User: What surface does this nanobody cover on the DUF1307 domain-containing protein from Klebsiella oxytoca?

Target: MRSTARLKPLFVALFLCASLASCDKNEDKTFVQKIAESDAPEQHQTFTNNLNGVDVKITYYYKGDVVLRQTAENTLPYDVLAAKNKEHARMIIEQIAGAYRETEGVSDVIEYFDDRASEHMTIDFSKAKISELCKLPGINITDCSGKYLSMARSERLILKDGFKAVE

Starting nanobody: QVQLVETGGGLVQPGGSLRLSCTASGYPIDSAPMNWVRQAPGKGLEWLSGIYAGEGKTYYVDSVKGRFTISRDNAKNTLYLQMNSLQPDDTAVYFCARLDFGSYLQLSEYWGQGTQVTVSS

Computed backbone of the complex, before any changes:
């Protein structure tokens, strides 16, 4: 009756201390930040598609399997948006772009022309939290609990969606 | 998986009112912006109104501002368009839509089947 209670606290504390010690690295840096600062060569890969009349160019910047940044270059004709003019197009596009700009690690710059908009969006994964990105409309991340965005998985998914790799 | 179904269209006299409903399935309706778009006979699509995700800021094209009101009931997962002071020029098929244009990874659009509104003078 006395033997089990005395051993359990010590065993649990020893495991917890070991786990916490093994997680102690450069205190405030995330996994992505550590990979970004590593000596591994940074690479990039670009993919293009036309999605329902929208020209899309997506570039991943990565080290090993870890995506550090992603850009999207989108050309949005107003008639594809059901917008009659620039004012209507702005009302539609800014619904989503506004939320992106308020999200840490995300920038979204849009130029509005007479018949189309040109969008340049960037996600910096050293600053952005994947769990917060998953809350945004139009973000297609399948593992919202992960520490990083996998390049190999991202490539498989984007090719499955009909994108073509370019140089 | 995402599905949108419009109801509430019909025949109405000029000056009349209708309320359109759009029931969403496959996602919480307040998790994405929602829109109303119409297509008059022989014409292209015309965006009318939208409601933001979350707190639900609303906006309208000038031609419907003051006459139409977009709203949603999150508990019923339903979007509404209250249309007042209807005129013959409002005759169209009305669609609710989730338009994920400008999205980060993939562009998606989801449309209902549409509901006919006819304003007969």
């Amino acid at each position: 009756m006395r033997s089990t209670a005395r051993l359990k606290p010590l065993f649990v504390a020893l495991f917890l201390c070991a786990s916490l010690a093994s997680c102690d690295k450069n205190e405030d840096k995330t996994f992505v930040q550590k990979i970004a600062e590593s000596d591994a060569p940074e690479q990039h890969q670009t993919f293009t598609n036309n999605l329902n009349g929208v020209d899309v160019k997506i570039t991943y910047y990565y080290k090993g399997d870890v995506v550090l940044r992603q850009t999207a270059e989108n050309t949005l004709p107003y008639d594809v948006l059901a917008a009659k003019n620039k004012e209507h197009a702005r009302m539609i596009i800014e619904q989503i772009a506004g939320a992106y700009r308020e999200t840490e690690g995300v920038s979204d710059v849009i130029e509005y022309f007479d018949d189309r908009a040109s969008e340049h969006m960037t996600i910096d994964f050293s600053k952005a939290k994947i769990s917060e990105l998953c809350k945004l409309p139009g973000i297609n991340i399948t593992d919202c609990s992960g520490k990083y965005l996998s390049m190999a998985r991202s490539e498989r998914l984007i090719l499955k969606d009909g994108f073509k790799a370019v140089e | 998986q995402v599905q949108l179904v419009e109801t509430g269209g019909g025949l109405v006299q000029p000056g009349g009112s209708l309320r359109l409903s759009c029931t969403a399935s496959g996602y919480p309706i307040d998790s994405a912006p929602m829109n109303w778009v119409r297509q008059a006979p022989g014409k292209g699509l015309e965006w009318l109104s939208g409601i933001y995700a979350g707190e639900g800021k609303t906006y309208y094209v000038d031609s419907v501002k003051g006459r139409f009101t977009i709203s949603r009931d999150n508990a019923k997962n339903t979007l509404y368009l209250q249309m007042n002071s209807l005129q013959p020029d409002d005759t169209a098929v009305y669609f609710c839509a989730r338009l994920d244009f400008g999205s980060y990874l993939q562009l998606s659009e989801y449309w209902g089947q549409g509901t006919q509104v006819t304003v007969s003078s």

Model: It covers a largely hydrophobic patch of helices, strands and loops, with polar residues scattered through it. Nothing here is measured in a lab: both the structures and the effects of mutations are computed. Numbering is sequential along each chain, not by an antibody scheme. Each mutant is compared with the parent sequence, meaning the best design so far.

User: What does Glu109 to Phe do in the binder's CDR3?

Model: The mutant is predicted to bind far more tightly and becomes the parent sequence. Glu109 hydrogen-bonds to target Asn52, whereas Phe lies against target Leu81 and Ile92, which plausibly suit a nonpolar ring. The whole pose shifts too, so the gain may not be purely local.

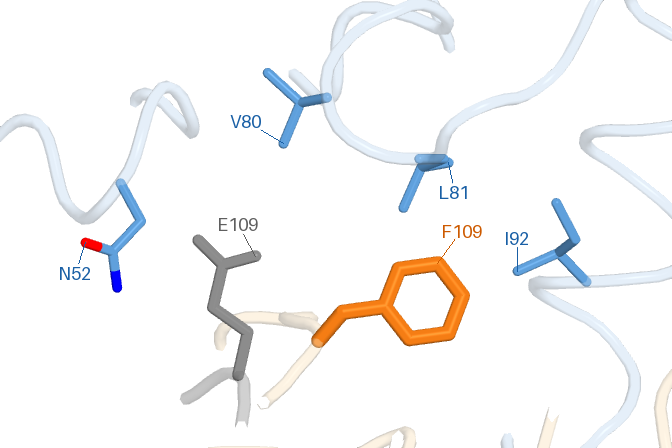
Glu109 to Phe, with the old side chain gray, the new one orange, and target residues including Asn52, Leu81 and Ile92 blue. Here and below, any dashes link polar atoms that lie close in one sampled model; the text counts only contacts that most of the models share.

User: How about Asn35 to Glu in CDR1 with Asp100 to Val in CDR3?

Model: This is a far poorer predicted binder. In the parent, Asn35 hydrogen-bonds to target Gln95, and Asp100 only grazes target Ile96 and Gly138. The mutant cannot be placed reliably, so its contacts are unknown and neither mutation can be singled out.

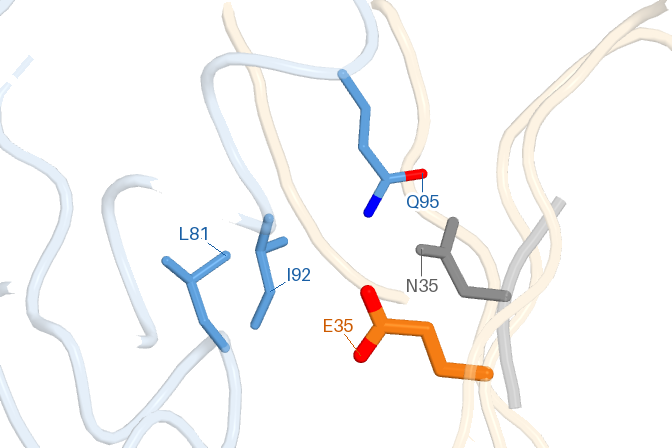
Asn35 to Glu, with target Leu81, Ile92 and Gln95.

User: And Pro33 to His with Asn35 to Gln, both in CDR1?

Model: Binding is predicted to be far weaker. His33 keeps proline's contacts with target Gln95 and Ile96, loses target Pro137, and hydrogen-bonds to Gln95. Gln35 gives up asparagine's bond to Gln95, and binder Trp47 loses its backbone bond to target Ala82. The larger pair may fit poorly against this helix.

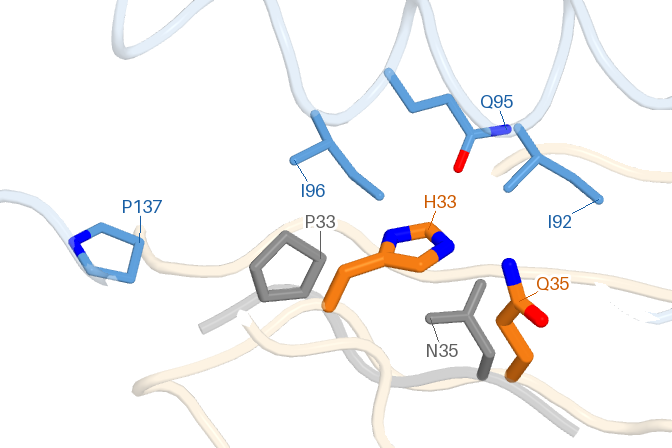
Pro33 to His and Asn35 to Gln, with target Ile92, Gln95, Ile96 and Pro137.

User: What about Asp100 to Ile with Tyr104 to Ser, in CDR3?

Model: Predicted binding is about the same, and the parent stays. Binder position 100 remains peripheral. Tyr104 touches target Ile58, Ile158 and Phe163 and hydrogen-bonds to target Asp161, while Ser keeps only Ile58 and Phe163. The contacts do not explain why that loss is tolerated.

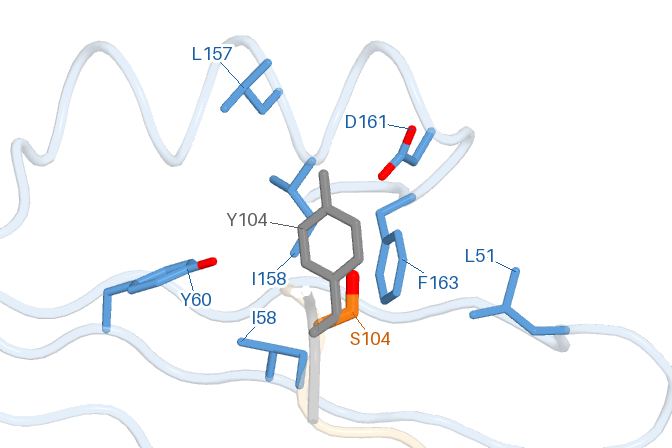
Tyr104 to Ser, with target Ile58, Ile158, Asp161 and Phe163.

User: And Tyr104 to Val alone?

Model: It is predicted to bind more weakly. Val leaves tyrosine's site and meets target Ala97, Tyr100 and Glu119 instead, suggesting that the loop settles less favorably.

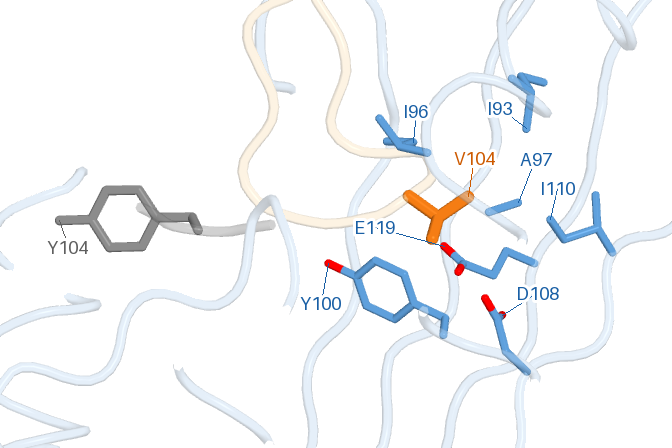
Tyr104 to Val, with the old binder laid onto the new pose, near target Ala97, Tyr100 and Glu119.

User: What comes of Tyr52 to Thr in CDR2 with Asp100 to Asn?

Model: The pair gives a better predicted binder, and both mutations enter the parent sequence. Thr52 still touches target Gln95 but lacks tyrosine's hydrogen bond to the backbone of target Glu94. Asn100 makes as little contact as Asp. Elsewhere, binder Trp47 gains target His88 and binder Tyr59 gains Gln95. Which mutation helps is unresolved.

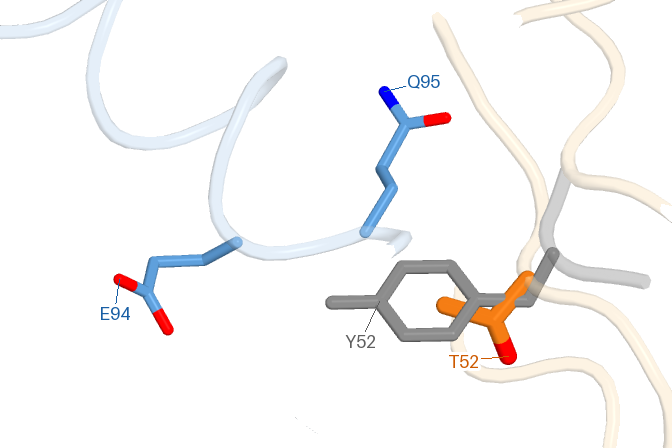
Tyr52 to Thr, with target Glu94 and Gln95.

User: What does Met34 to Tyr do in CDR1?

Model: It leaves predicted binding essentially unchanged and is not kept. Either residue only brushes target Gln95, so this side chain probably points away from the interface.

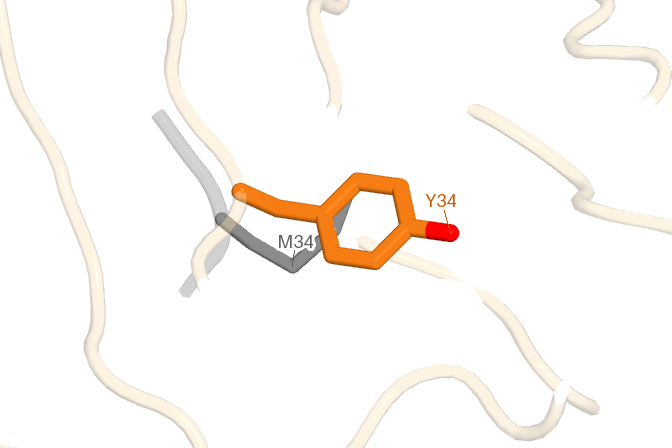
Met34 to Tyr, with no target residue close enough to draw.

User: And Pro33 to Leu?

Model: That makes a poorer predicted binder. Leu touches target Gln95 and Ile96 just as Pro does, but binder Phe101 loses a backbone hydrogen bond to target Gly138. Proline's compact, rigid ring may help position the loops.

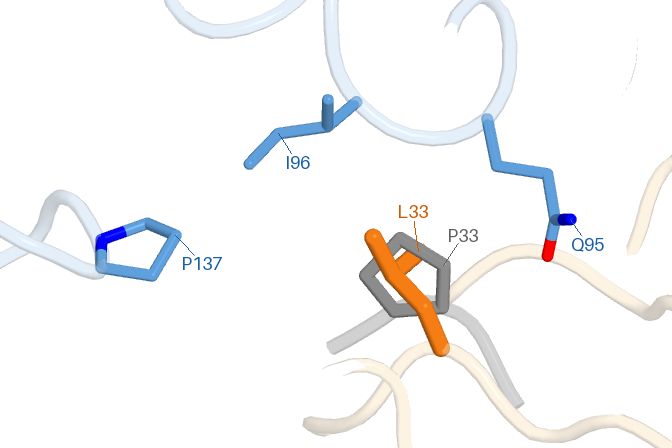
Pro33 to Leu, with target Gln95, Ile96 and Pro137.

User: How does Thr52 to Gly fare?

Model: The prediction is level with the parent, so Thr stays. Gly nearly loses touch with target Gln95, which suggests that threonine's contact there contributes little.

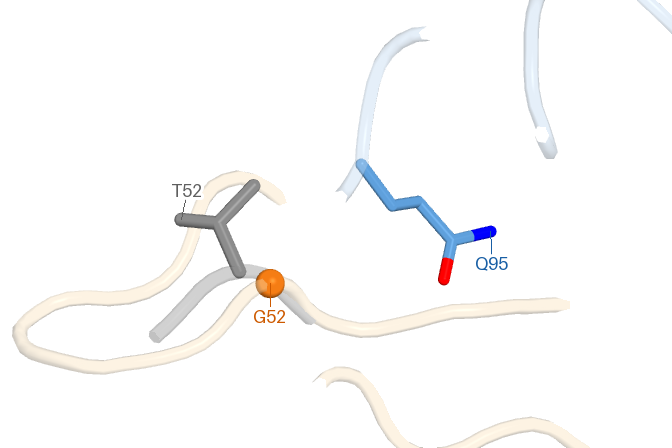
Thr52 to Gly, with target Gln95.

User: What about Gly50 to Ser in CDR2 with Tyr104 to Phe?

Model: This mutant is predicted to bind far more weakly. Gly50 hardly reaches target Gln95, whereas Ser hydrogen-bonds to it and binder Asn35 no longer does, perhaps through competition. Phe104 keeps most of tyrosine's hydrophobic neighbors but loses the bond to target Asp161. Either mutation, or both, could be responsible.

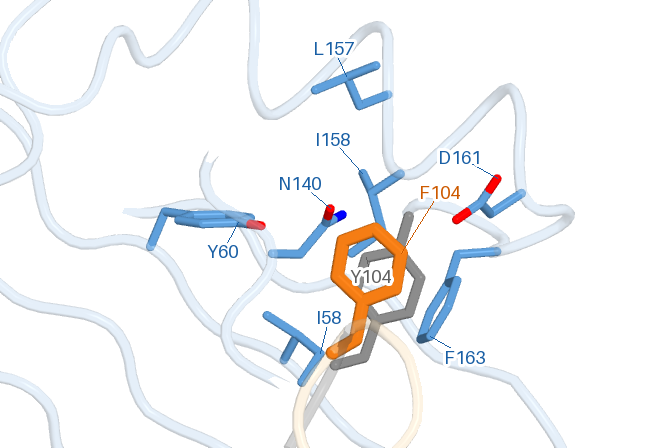
Tyr104 to Phe, with target Ile58, Asn140, Ile158, Asp161 and Phe163.

User: And Phe101 to Val in CDR3?

Model: Tighter binding is predicted, and Val101 joins the parent sequence. Phe contacts target Ile96, Tyr100, Glu119 and Met121 and bonds to the Gly138 backbone, while Val touches just Ile96 and Pro137. Binder Leu105 now reaches target Tyr100, and the backbone of binder Tyr104 bonds to target Asn74. A smaller hydrophobic residue may let the rest of the loop sit better.

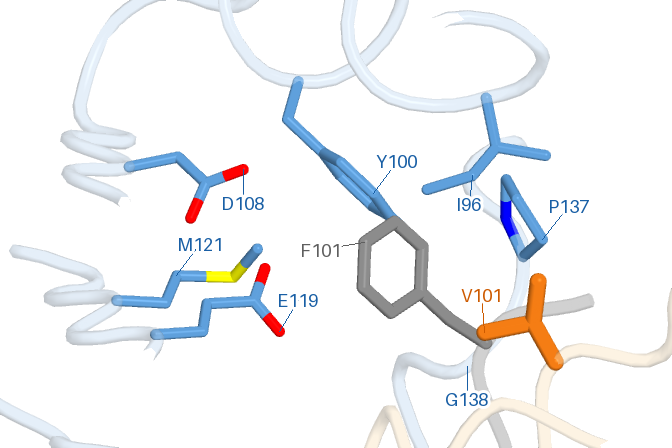
Phe101 to Val, with target Ile96, Tyr100, Glu119, Met121 and Pro137.

User: What does Tyr104 to Phe do by itself?

Model: The result is a poorer predicted binder. The ring stays against target Ile58, Ile158 and Phe163, but the side-chain hydrogen bonds to target Asn140 and Asp161 go, and new backbone bonds apparently do not compensate. The hydroxyl seems useful here, although the earlier Ser double mutant loses the Asp161 bond at no net cost.

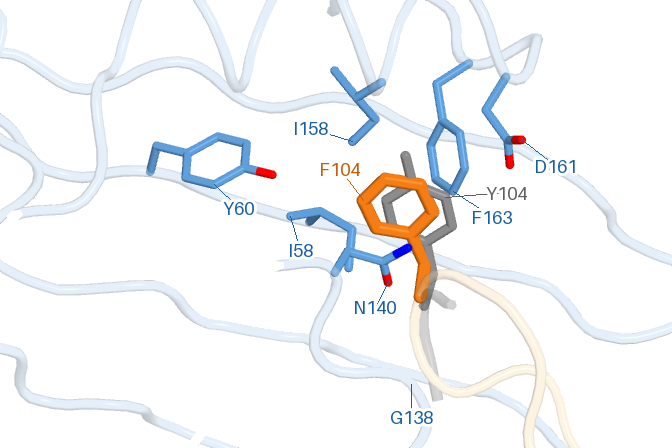
Tyr104 to Phe, with target Ile58, Gly138, Asn140 and Asp161.

User: And Pro33 to Leu in this parent?

Model: Again it is predicted to bind more weakly. Contacts with target Gln95 and Ile96 persist, but in both backgrounds binder Trp47 loses target His88, pointing to an indirect effect on fit.

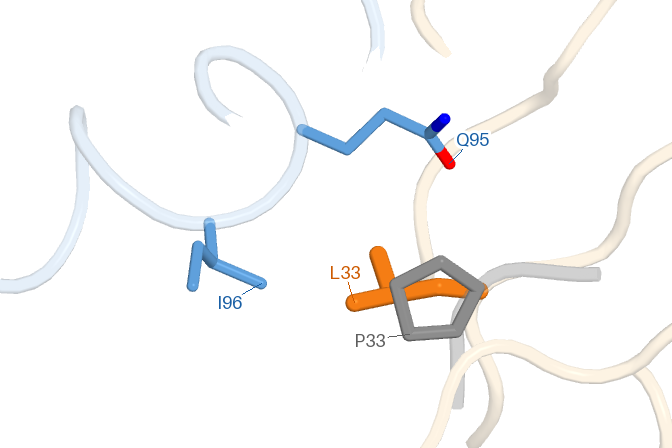
Pro33 to Leu, with target Gln95 and Ile96.

User: What about Tyr59 to Trp in CDR2?

Model: The two are comparable predicted binders, and Tyr is retained. Both rings rest on target Met91, Glu94 and Gln95, so either aromatic seems adequate for this helix.

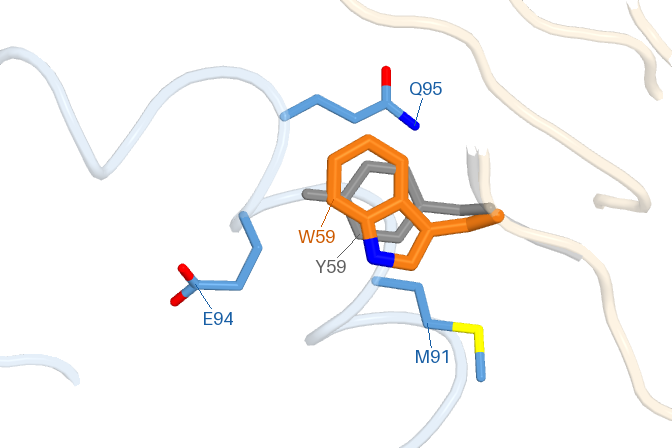
Tyr59 to Trp, with target Met91, Glu94 and Gln95.

User: And Tyr59 to His with Val101 to Ser?

Model: Together they weaken predicted binding. Of tyrosine's three partners, His59 only skims target Met91. Ser101 keeps target Pro137 and hydrogen-bonds to target Tyr100, but loses target Ile96. Reduced nonpolar contact at either position could account for the drop.

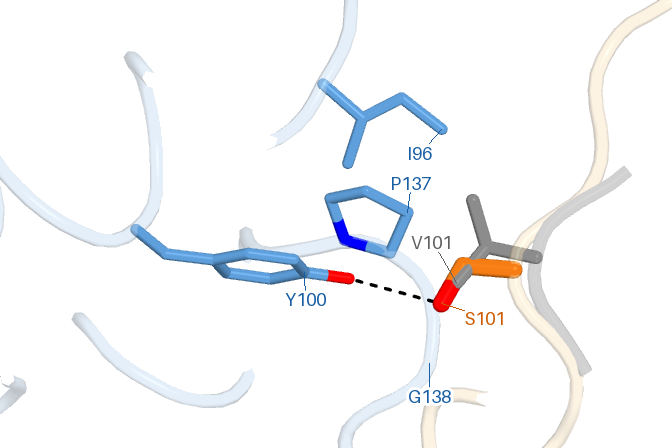
Val101 to Ser, with target Ile96, Tyr100 and Pro137.

User: How does Gln106 to Tyr fare in CDR3?

Model: It is a poorer predicted binder. Both residues lie against target Leu51 and Val54, and neighboring binder residues even gain backbone bonds, so the contacts offer no clear reason.

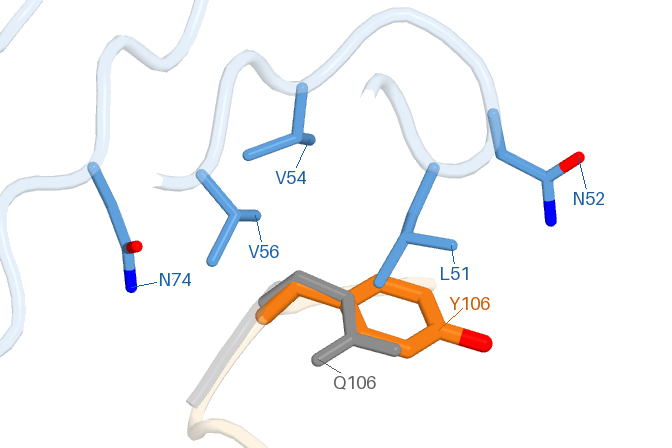
Gln106 to Tyr, with target Leu51, Val54 and Asn74.

User: What about Ile51 to Leu in CDR2 with Leu99 to Tyr in CDR3?

Model: The mutant is predicted to bind far more weakly. Binder position 51 stays marginal to target Gln95, and Tyr99 keeps leucine's contacts with target Ile92 and Ile96, but binder Leu107 loses target Leu81. The bulky ring may crowd this patch, though the two mutations are not separated.

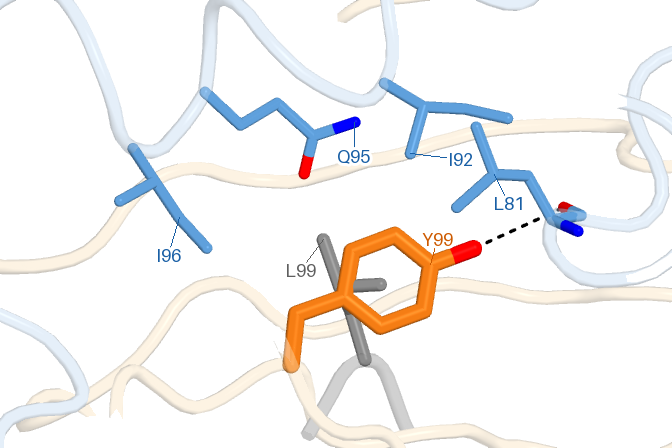
Leu99 to Tyr, with target Leu81, Ile92, Gln95 and Ile96.

User: Which design ranks highest overall?

Model: The one carrying Glu109 to Phe, Tyr52 to Thr, Asp100 to Asn and Phe101 to Val. It is predicted to bind far more tightly than the start, with a confidently modelled interface.

Its sequence: QVQLVETGGGLVQPGGSLRLSCTASGYPIDSAPMNWVRQAPGKGLEWLSGITAGEGKTYYVDSVKGRFTISRDNAKNTLYLQMNSLQPDDTAVYFCARLNVGSYLQLSFYWGQGTQVTVSS

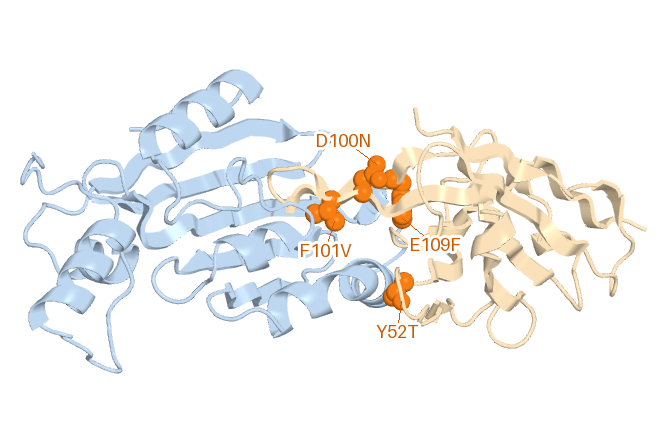
The whole final complex, with the target pale blue, the binder pale orange, and side chains that differ from the start as orange spheres.

User: So what does this target want from a binder?

Model: The predictions favor a hydrophobic CDR3 face over target Leu81, Ile92 and Ile96, formed by binder Leu99, a compact Val101, Leu107 and Phe109. At binder position 104 they prefer Tyr to Phe or Val, with its ring against target Ile58 and Phe163 and its hydroxyl at Asp161. Around target Gln95, they favor binder Pro33, Asn35 and a large aromatic at 59, while framework Trp47 holds target Ala82.

Binder positions 34 and 52 tolerate some change. The predictions argue against Glu109, Leu33 and Tyr106 in the binder. With less certainty, since these come from paired mutations, they also discourage enlarging positions 35, 50 or 99, or making 101 polar.